# Mutating a nanobody against a Clan AA aspartic protease

The target is a Clan AA aspartic protease from an Armatimonadota bacterium.

Target sequence: MEGVVRKLQAVIGIPFSILGRPDIVIEFVVDTGFSGELLLPKEAVEILGLPYQIDVMSTLADGVSRRVALHKATISWNGELLDVGVLATGNRPLLGTALLADHRLEIEFDEDSIVHVY

Starting nanobody (numbered sequentially, not by an antibody scheme): QVQLVESGGGLVQAGGSLRLSCTASGRDIDDLTNAWFRQAPGKEREFLATVFYNSDSKYYMDSVKGRFTISRDKGKNTVYLQMDSLKPEDTAVYYCTALDLRSFEFDYWGQGTQVTVSS

Here is the predicted structure of the unmutated complex.
């Protein structure tokens, strides 16, 4: 997969598969300090209609553990459909290391540089 | 920047209908995913319906499905919520929102329009 560097952030567009609709591409900031799969603000999860799964305890980059709703999404990841967890919290879309597992992330931190995920 | 202005609220008898309007400026609604929320006094804000930017696909919460219809008029840059079979529990301030999923901007909310459903 490929993304782009904007304002020194690695951004990757991820297609979401929502039943009976064309895929919706959402841009995620790569955050290697986030150990989950995906994170979206609560309102975005609601607007997208992502089904609730369970509450989990999540420790984000600030080191504080909190109870957060986990939702389910189906995404296209490296050409394959994948069911992933989406934490309904925060104020921006984050892509975590659980999705980057067994992949190589290459980033040159210059504006508009290509982000590579192998 | 997107600015959103809701209108069309008011007082209505139970079983009645209202159409809310949300007019956008600053951006074309074809680029935006639009949604309606409401907030009753003393309650948390509740999501109601979505219309998606890349299609005219719609999604509704079960509590309003079959009674409420979200739609768009691209020529007027306006999103609508048609509310039928209104109940007293539908009394709330109704908010329109717009989300640009590519830039992920969440700050696009209207100021709200009051809907009051009397029994």
């Amino acid at each position: 997969m490929e993304g782009v560097v904007r304002k020194l952030q690695a951004v990757i567009g991820i297609p979401f598969s929502i039943l009976g609709r064309p895929d919706i591409v959402i841009e995620f900031v790569v955050d290697t300090g986030f150990s989950g799969e995906l994170l979206l603000p609560k309102e975005a999860v609601e607007i997208l209609g992502l089904p609730y799964q369970i509450d989990v305890m999540s420790t984000l980059a600030d080191g504080v553990s909190r109870r957060v709703a986990l939702h389910k999404a189906t995404i296209s990841w490296n050409g394959e459909l994948l069911d992933v967890g989406v934490l309904a919290t925060g104020n921006r879309p984050l892509l975590g290391t659980a999705l980057l597992a067994d992949h190589r992330l290459e980033i040159e931190f210059d504006e508009d540089s290509i982000v590579h995920v192998y | 920047q997107v600015q959103l202005v809701e209108s069309g609220g008011g007082l209505v008898q139970a079983g009645g209908s209202l159409r809310l309007s949300c007019t956008a400026s600053g951006r074309d609604i074809d680029d935006l995913t639009n949604a309606w929320f409401r907030q009753a006094p003393g309650k948390e804000r509740e999501f109601l319906a979505t219309v998606f930017y890349n299609s005219d696909s719609k999604y509704y919460m079960d509590s309003v499905k079959g009674r409420f219809t979200i739609s768009r008029d691209k020529g007027k840059n306006t999103v609508y919520l048609q509310m039928d079979s209104l109940k007293p529990e539908d009394t709330a301030v109704y908010y329109c929102t717009a989300l640009d999923l590519r830039s992920f901007e969440f700050d696009y909310w209207g100021q709200g329009t009051q809907v009051t459903v009397s029994s």

All structures here are computed, and each mutation's effect is inferred from the modelled interface rather than measured.

## Round 1

F106I reduces predicted binding, so the starting design remains the baseline. In the nanobody's CDR3, F106 rests against target P41, E43 and A44, while isoleucine makes no lasting contact. The shorter, branched side chain probably cannot cover the same surface as the ring.

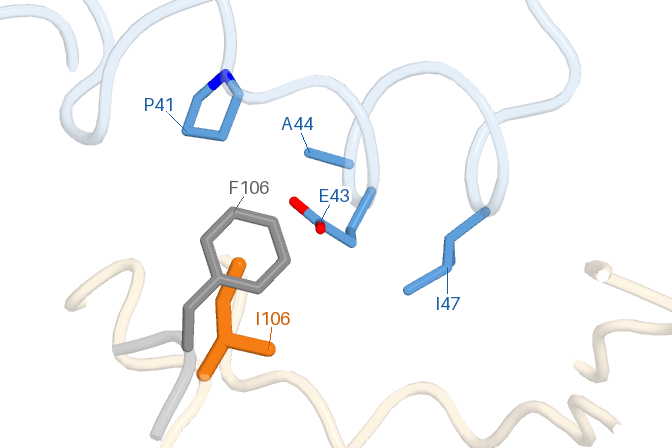
F106I near target P41, E43 and A44, with the old side chain gray, the new one orange and target residues blue. Each close-up shows one of several predicted models, with close polar atoms joined by dashes; only those that persist from model to model count as bonds in the text.

## Round 2

A35L, T50N and F106L make the modelled interaction much weaker and are dropped. No reliable pose emerges. In the baseline, A35 (CDR1) and T50 (CDR2) both touch target I47, with T50 also hydrogen bonding to its backbone. Larger residues may crowd that spot, though the loss of the F106 ring could also be responsible.

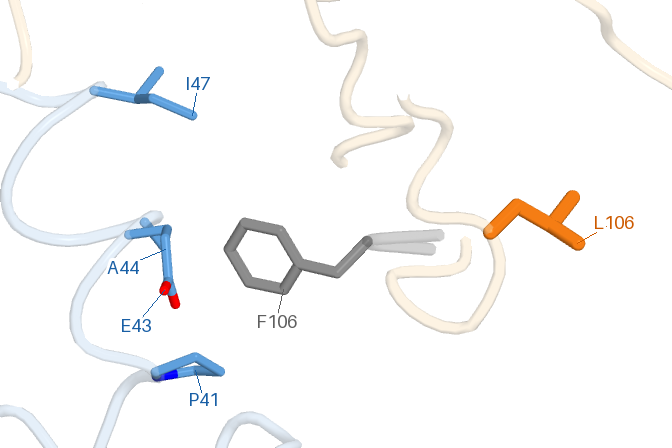
F106L beside target P41, E43, A44 and I47.

## Round 3

With Y53R, R102S and F106S, predicted binding falls sharply, and the baseline stays. Y53 in CDR2 only grazes target I24 and V25, and R102 in CDR3 grazes E27. That makes the lost F106 packing the likeliest cause, but the model cannot place this variant with confidence.

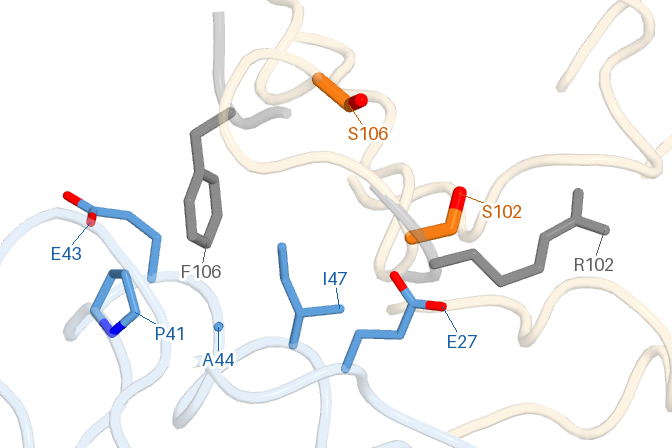
F106S and R102S with target E27, P41, E43 and A44.

## Round 4

T33V and F104E improve predicted binding greatly and give a new baseline. Position 33 in CDR1 just brushes target I47 either way. The bigger change is in CDR3, where F104 lies against target I26, L40, A44 and P93, but E104 sits by target K7 instead.

CDR2 adjusts too: F52 and S57 pick up target P22, and Y59 hydrogen bonds to the backbone of G20. T50 loses its hydrogen bond, and the S57 and Y59 contacts with target R21 and G49 go. Removing the ring may let CDR3 settle better, though T33V's share cannot be separated.

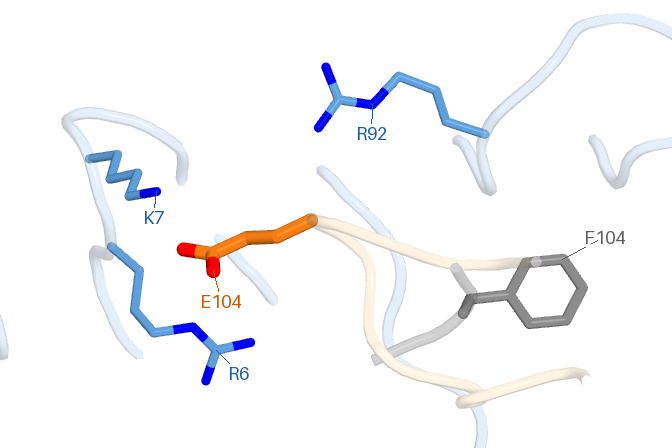
F104E near target R6, K7 and R92.

## Round 5

Predicted binding is far weaker with N54R and R102W, and neither is kept. Baseline N54 in CDR2 hydrogen bonds to the backbone of target D23, and R102 lies against target E27. Arginine may not fit that short-range bond, and tryptophan removes a positive charge beside an acid. With no dependable pose, both explanations are tentative.

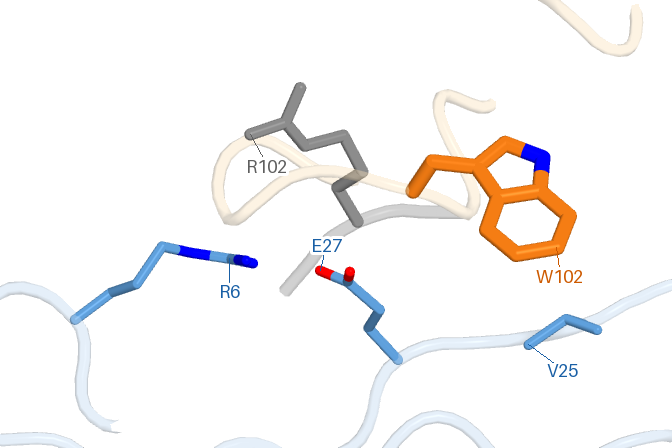
R102W beside target R6, V25 and E27.

## Round 6

T50I, T97F and E104W weaken the modelled interaction severely, leaving the baseline in place. T50 contacts target I47 and T97 in CDR3 skims it, so added bulk could obstruct that residue. Tryptophan also replaces the acid next to target K7. The pose is too uncertain to single out a cause.

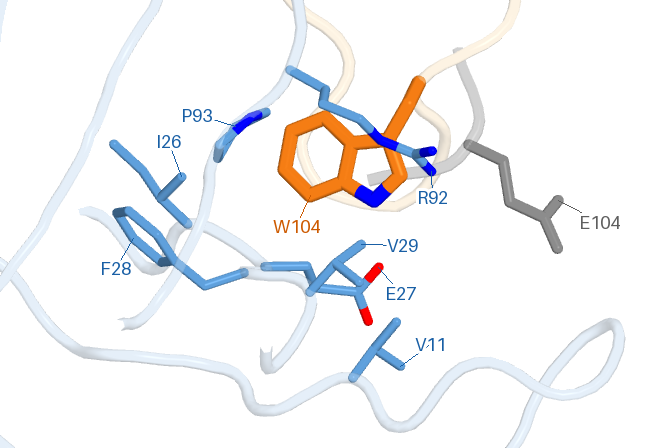
E104W among target V11, F28, V29, R92 and P93.

## Round 7

The combination of T50G, F52L and S57M greatly reduces predicted binding and is discarded, with no credible pose. Baseline F52 spans target R21, P22, I24 and L48, while T50 meets I47 and S57 meets P22. Shrinking the first two mutated side chains plausibly strips away much of CDR2's packing.

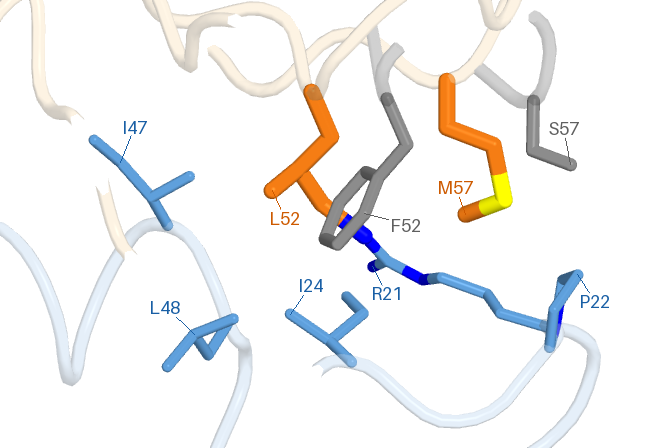
F52L and S57M near target R21, P22, I24 and L48.

## Round 8

S55D makes predicted binding stronger and joins the baseline. This CDR2 position touches target P22 both before and after, so the differences lie around it. S57 gains a hydrogen bond to target R21, T50 recovers its bond to the I47 backbone, and L99 in CDR3 reaches L48. In exchange, F52 and S57 leave target P22, and Y59 releases G20. A negative charge near target R21 may favor this arrangement.

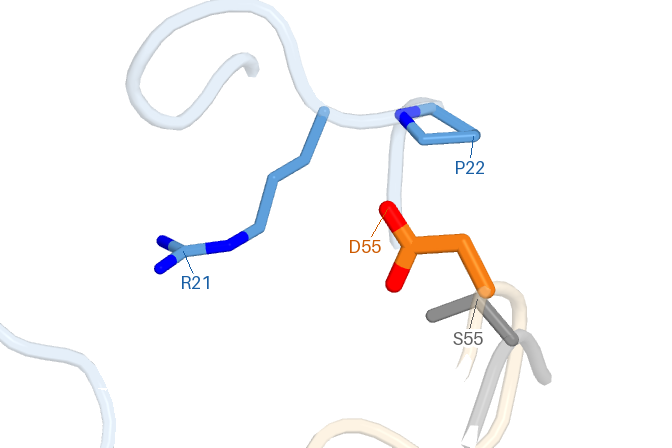
S55D beside target R21 and P22.

## Round 9

F52L, D55N and F106Y bring a large drop in predicted binding and are set aside. Baseline F106 now covers target I26, L40, P41, A44 and P93, including the patch F104 once occupied. A tyrosine hydroxyl may suit that nonpolar surface poorly. However, the F52 ring and D55 charge disappear too, and no trustworthy pose distinguishes these effects.

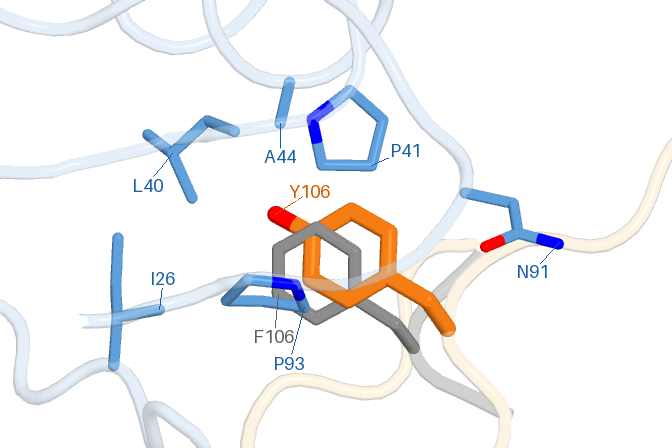
F106Y with target I26, L40, P41, A44 and P93.

## Round 10

The modelled interaction gets much weaker with R102S and F106D, so the baseline holds. The model finds no convincing pose. Serine gives up the long side chain lying on target E27, and aspartate would put a charge into F106's hydrophobic patch, which is probably the greater cost.

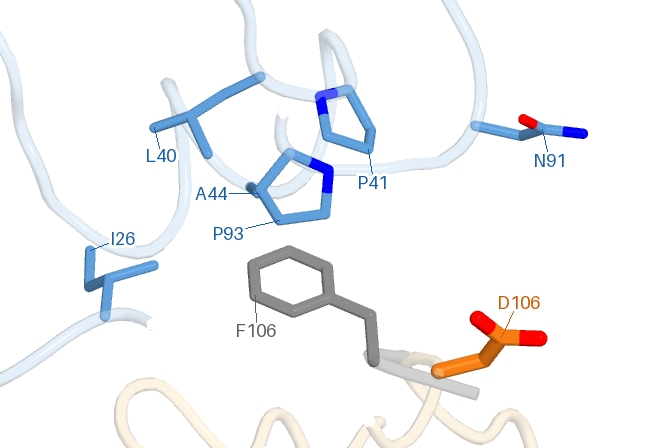
F106D against target I26, L40, P41 and P93.

## Round 11

D55F and F106I reduce predicted binding steeply and are not carried forward. The pose becomes unreliable. F106I is already unfavorable alone in round 1, and replacing the acid beside target P22 with a large ring may add to the damage.

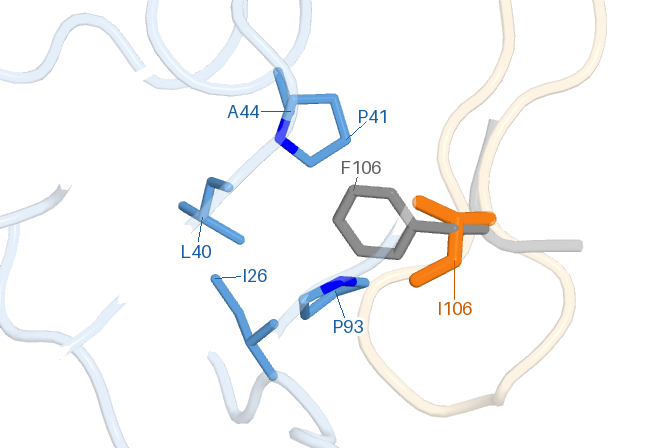
F106I near target I26, L40, A44 and P93.

## Round 12

E104V leaves predicted binding essentially unchanged, and the baseline keeps glutamate. E104 forms a salt bridge with target K7, whereas valine settles against target V29. F52 and N54 gain contact with target P22 and Y59 bonds to G20 again, while the three contacts gained in round 8 lapse.

The salt bridge therefore looks replaceable. This suggests that round 4's gain may owe more to removing phenylalanine than to adding a charge.

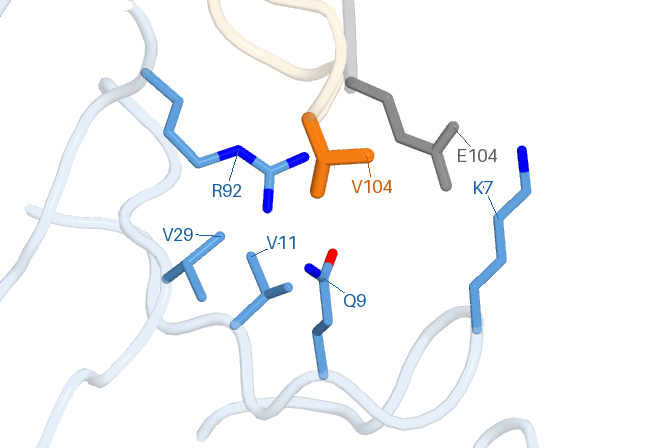
E104V near target K7, V11 and V29.

## Round 13

Under F52E, E104D and F106I, predicted binding is much weaker, and all three are dropped. There is no firm pose to inspect. E104D keeps the charge that pairs with target K7, so suspicion falls on the lost rings: F52 against target R21 and L48, and F106 in its nonpolar patch.

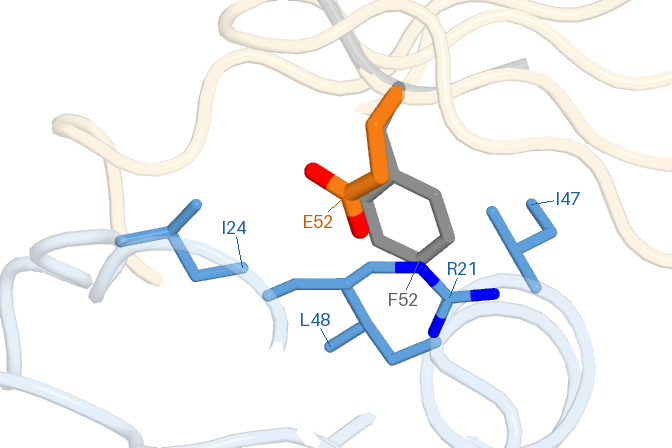
F52E beside target R21, I24, I47 and L48.

## Round 14

A35V, L101M and R102N leave the modelled interaction far weaker, and the baseline stands. L101 in CDR3 nestles against target I24 and I26 and makes a backbone-to-backbone hydrogen bond with E27, which R102 also touches. Changing both could loosen this pairing, or valine at 35 could crowd target I47. The uncertain pose leaves it open.

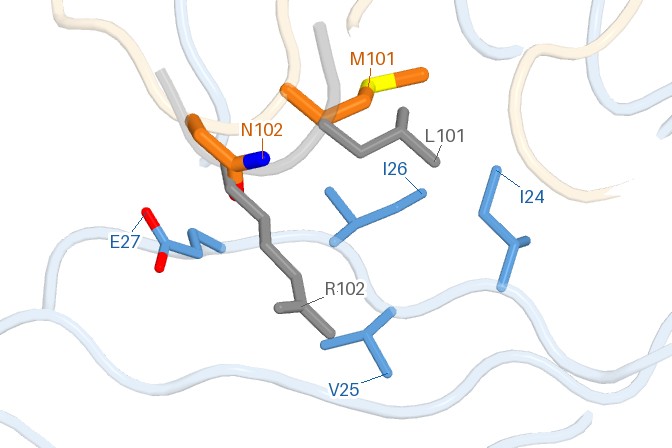
L101M and R102N along target I24, V25, I26 and E27.

## Round 15

F52Y, S57K and L101D cut predicted binding heavily and are rejected, with no well-defined pose. Lysine would replace S57's hydrogen bond to target R21 with a like charge, and aspartate would face the greasy target I24 and I26. Either could suffice, so this says little about tyrosine at 52.

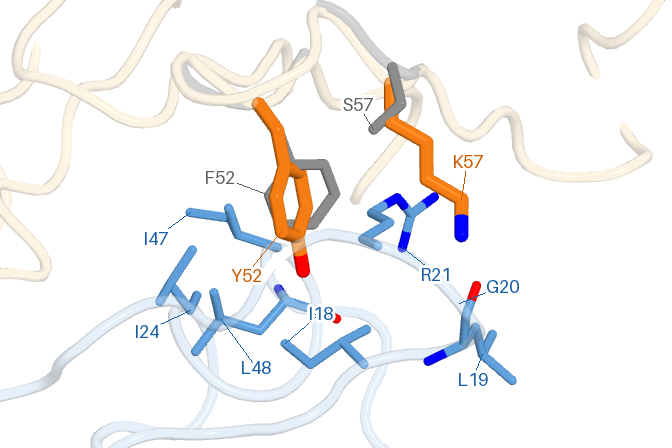
F52Y and S57K near target G20, R21, I24 and L48.

## Round 16

With D55P and R102S, predicted binding is reduced, and the baseline is retained. P55 loses the contact with target P22. S102 scarcely reaches target E27, although neighboring S103 moves against it. Since a pose survives here, R102S alone is unlikely to explain rounds 3 and 10.

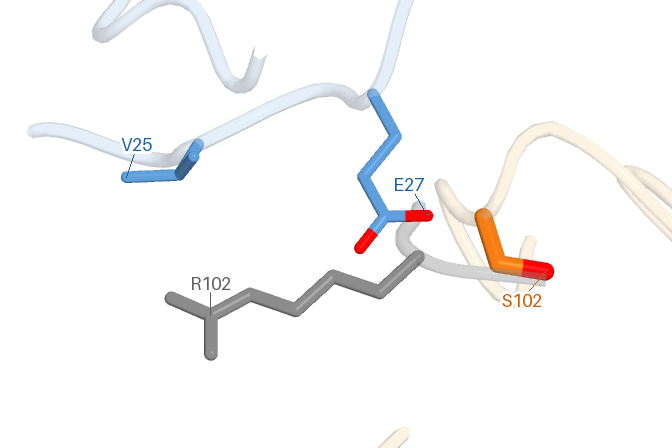
R102S beside target V25 and E27.

## Round 17

Y59N, L99W and E104D make no real difference to predicted binding, so they are not adopted. Position 59 stays at the fringe of the interface, and D104 preserves the salt bridge to target K7. W99 keeps target A44 and I47 but trades L48 for E43, while F106 loses I26. These positions seem tolerant, unless gains and losses cancel.

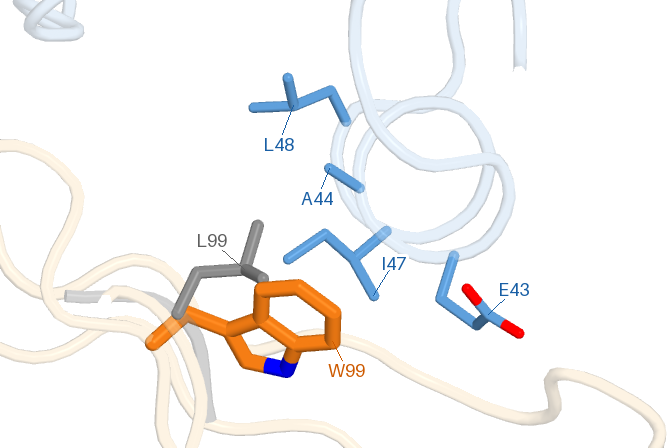
L99W with target E43, A44, I47 and L48.

## Round 18

Predicted binding is greatly reduced by D55W and L101T, and the baseline carries on. Tryptophan removes the acid beside target P22, while threonine offers less hydrophobic surface to target I24 and I26. Either could be why the model no longer settles on a pose.

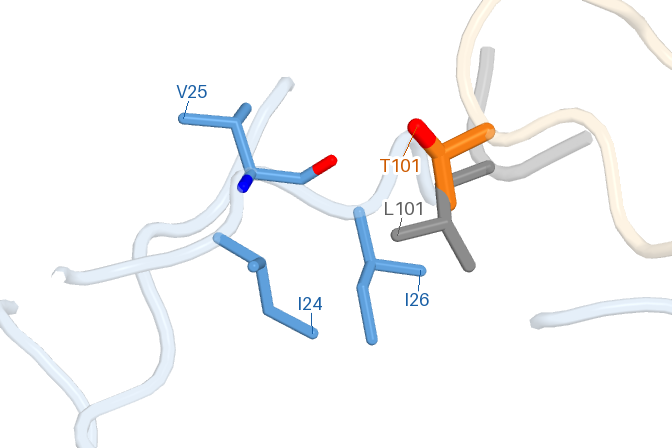
L101T near target I24, V25 and I26.

## Round 19

D28S, S103A and D107L strengthen the modelled interaction and become the baseline. None of the three original residues holds a steady target contact. S28 in CDR1 still has none, and L107 in CDR3 only brushes target E43 and I47.

A103, however, fits against target V11 and E27, and its backbone hydrogen bonds to E27 and R92. A small nonpolar residue may let the loop lie closer, although removing two acids could also help near the target's glutamates.

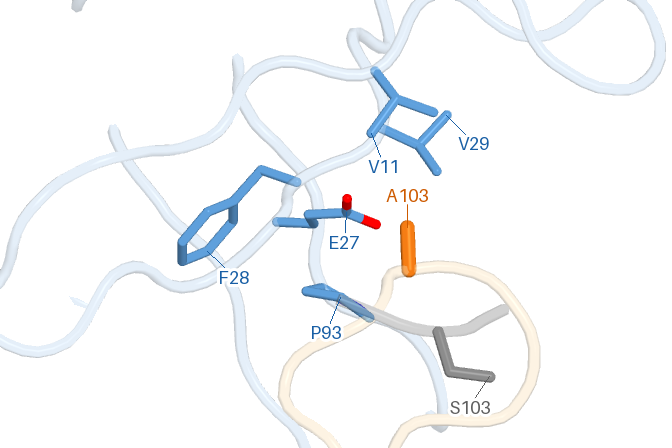
S103A among target V11, E27, F28 and V29.

## What this target wants

The best design carries T33V, F104E, S55D, D28S, S103A and D107L. Its modelled interface is confident, and its predicted binding is far stronger than the starting nanobody's.

Final sequence: QVQLVESGGGLVQAGGSLRLSCTASGRSIDDLVNAWFRQAPGKEREFLATVFYNDDSKYYMDSVKGRFTISRDKGKNTVYLQMDSLKPEDTAVYYCTALDLRAEEFLYWGQGTQVTVSS

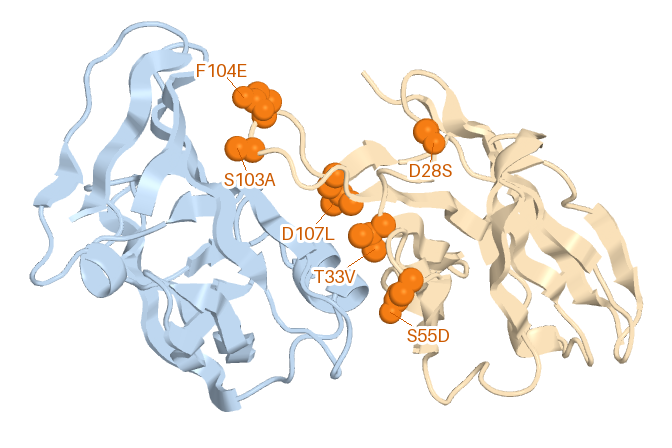
The final complex, with the target pale blue, the nanobody pale orange and side chains that differ from the start as orange spheres.

The predictions favor hydrophobic coverage of the target's helix and adjoining strands. Nanobody A35, F37, F47, T50 and L99 surround target I47, and framework R45 pairs with target E43. F106 covers target I26, L40, P41, A44 and P93, and every variant replacing it does worse. F52 and L101 cover target I24 and its neighbors, though they are only ever mutated alongside other positions.

Around that core, the models favor short polar CDR2 residues: N54, D55 and S57 all engage target R21, with D55 now forming a salt bridge. In CDR3, they favor backbone bonds from L101 and a small A103 to target E27. Position 104 accepts an acid or valine, and E104 ends up paired with target R6.

The changes to avoid, on these predictions, are replacing F106 and, less certainly, altering F52 or L101, enlarging 35 or 50, removing the acid at 55, or putting an aromatic ring at 104.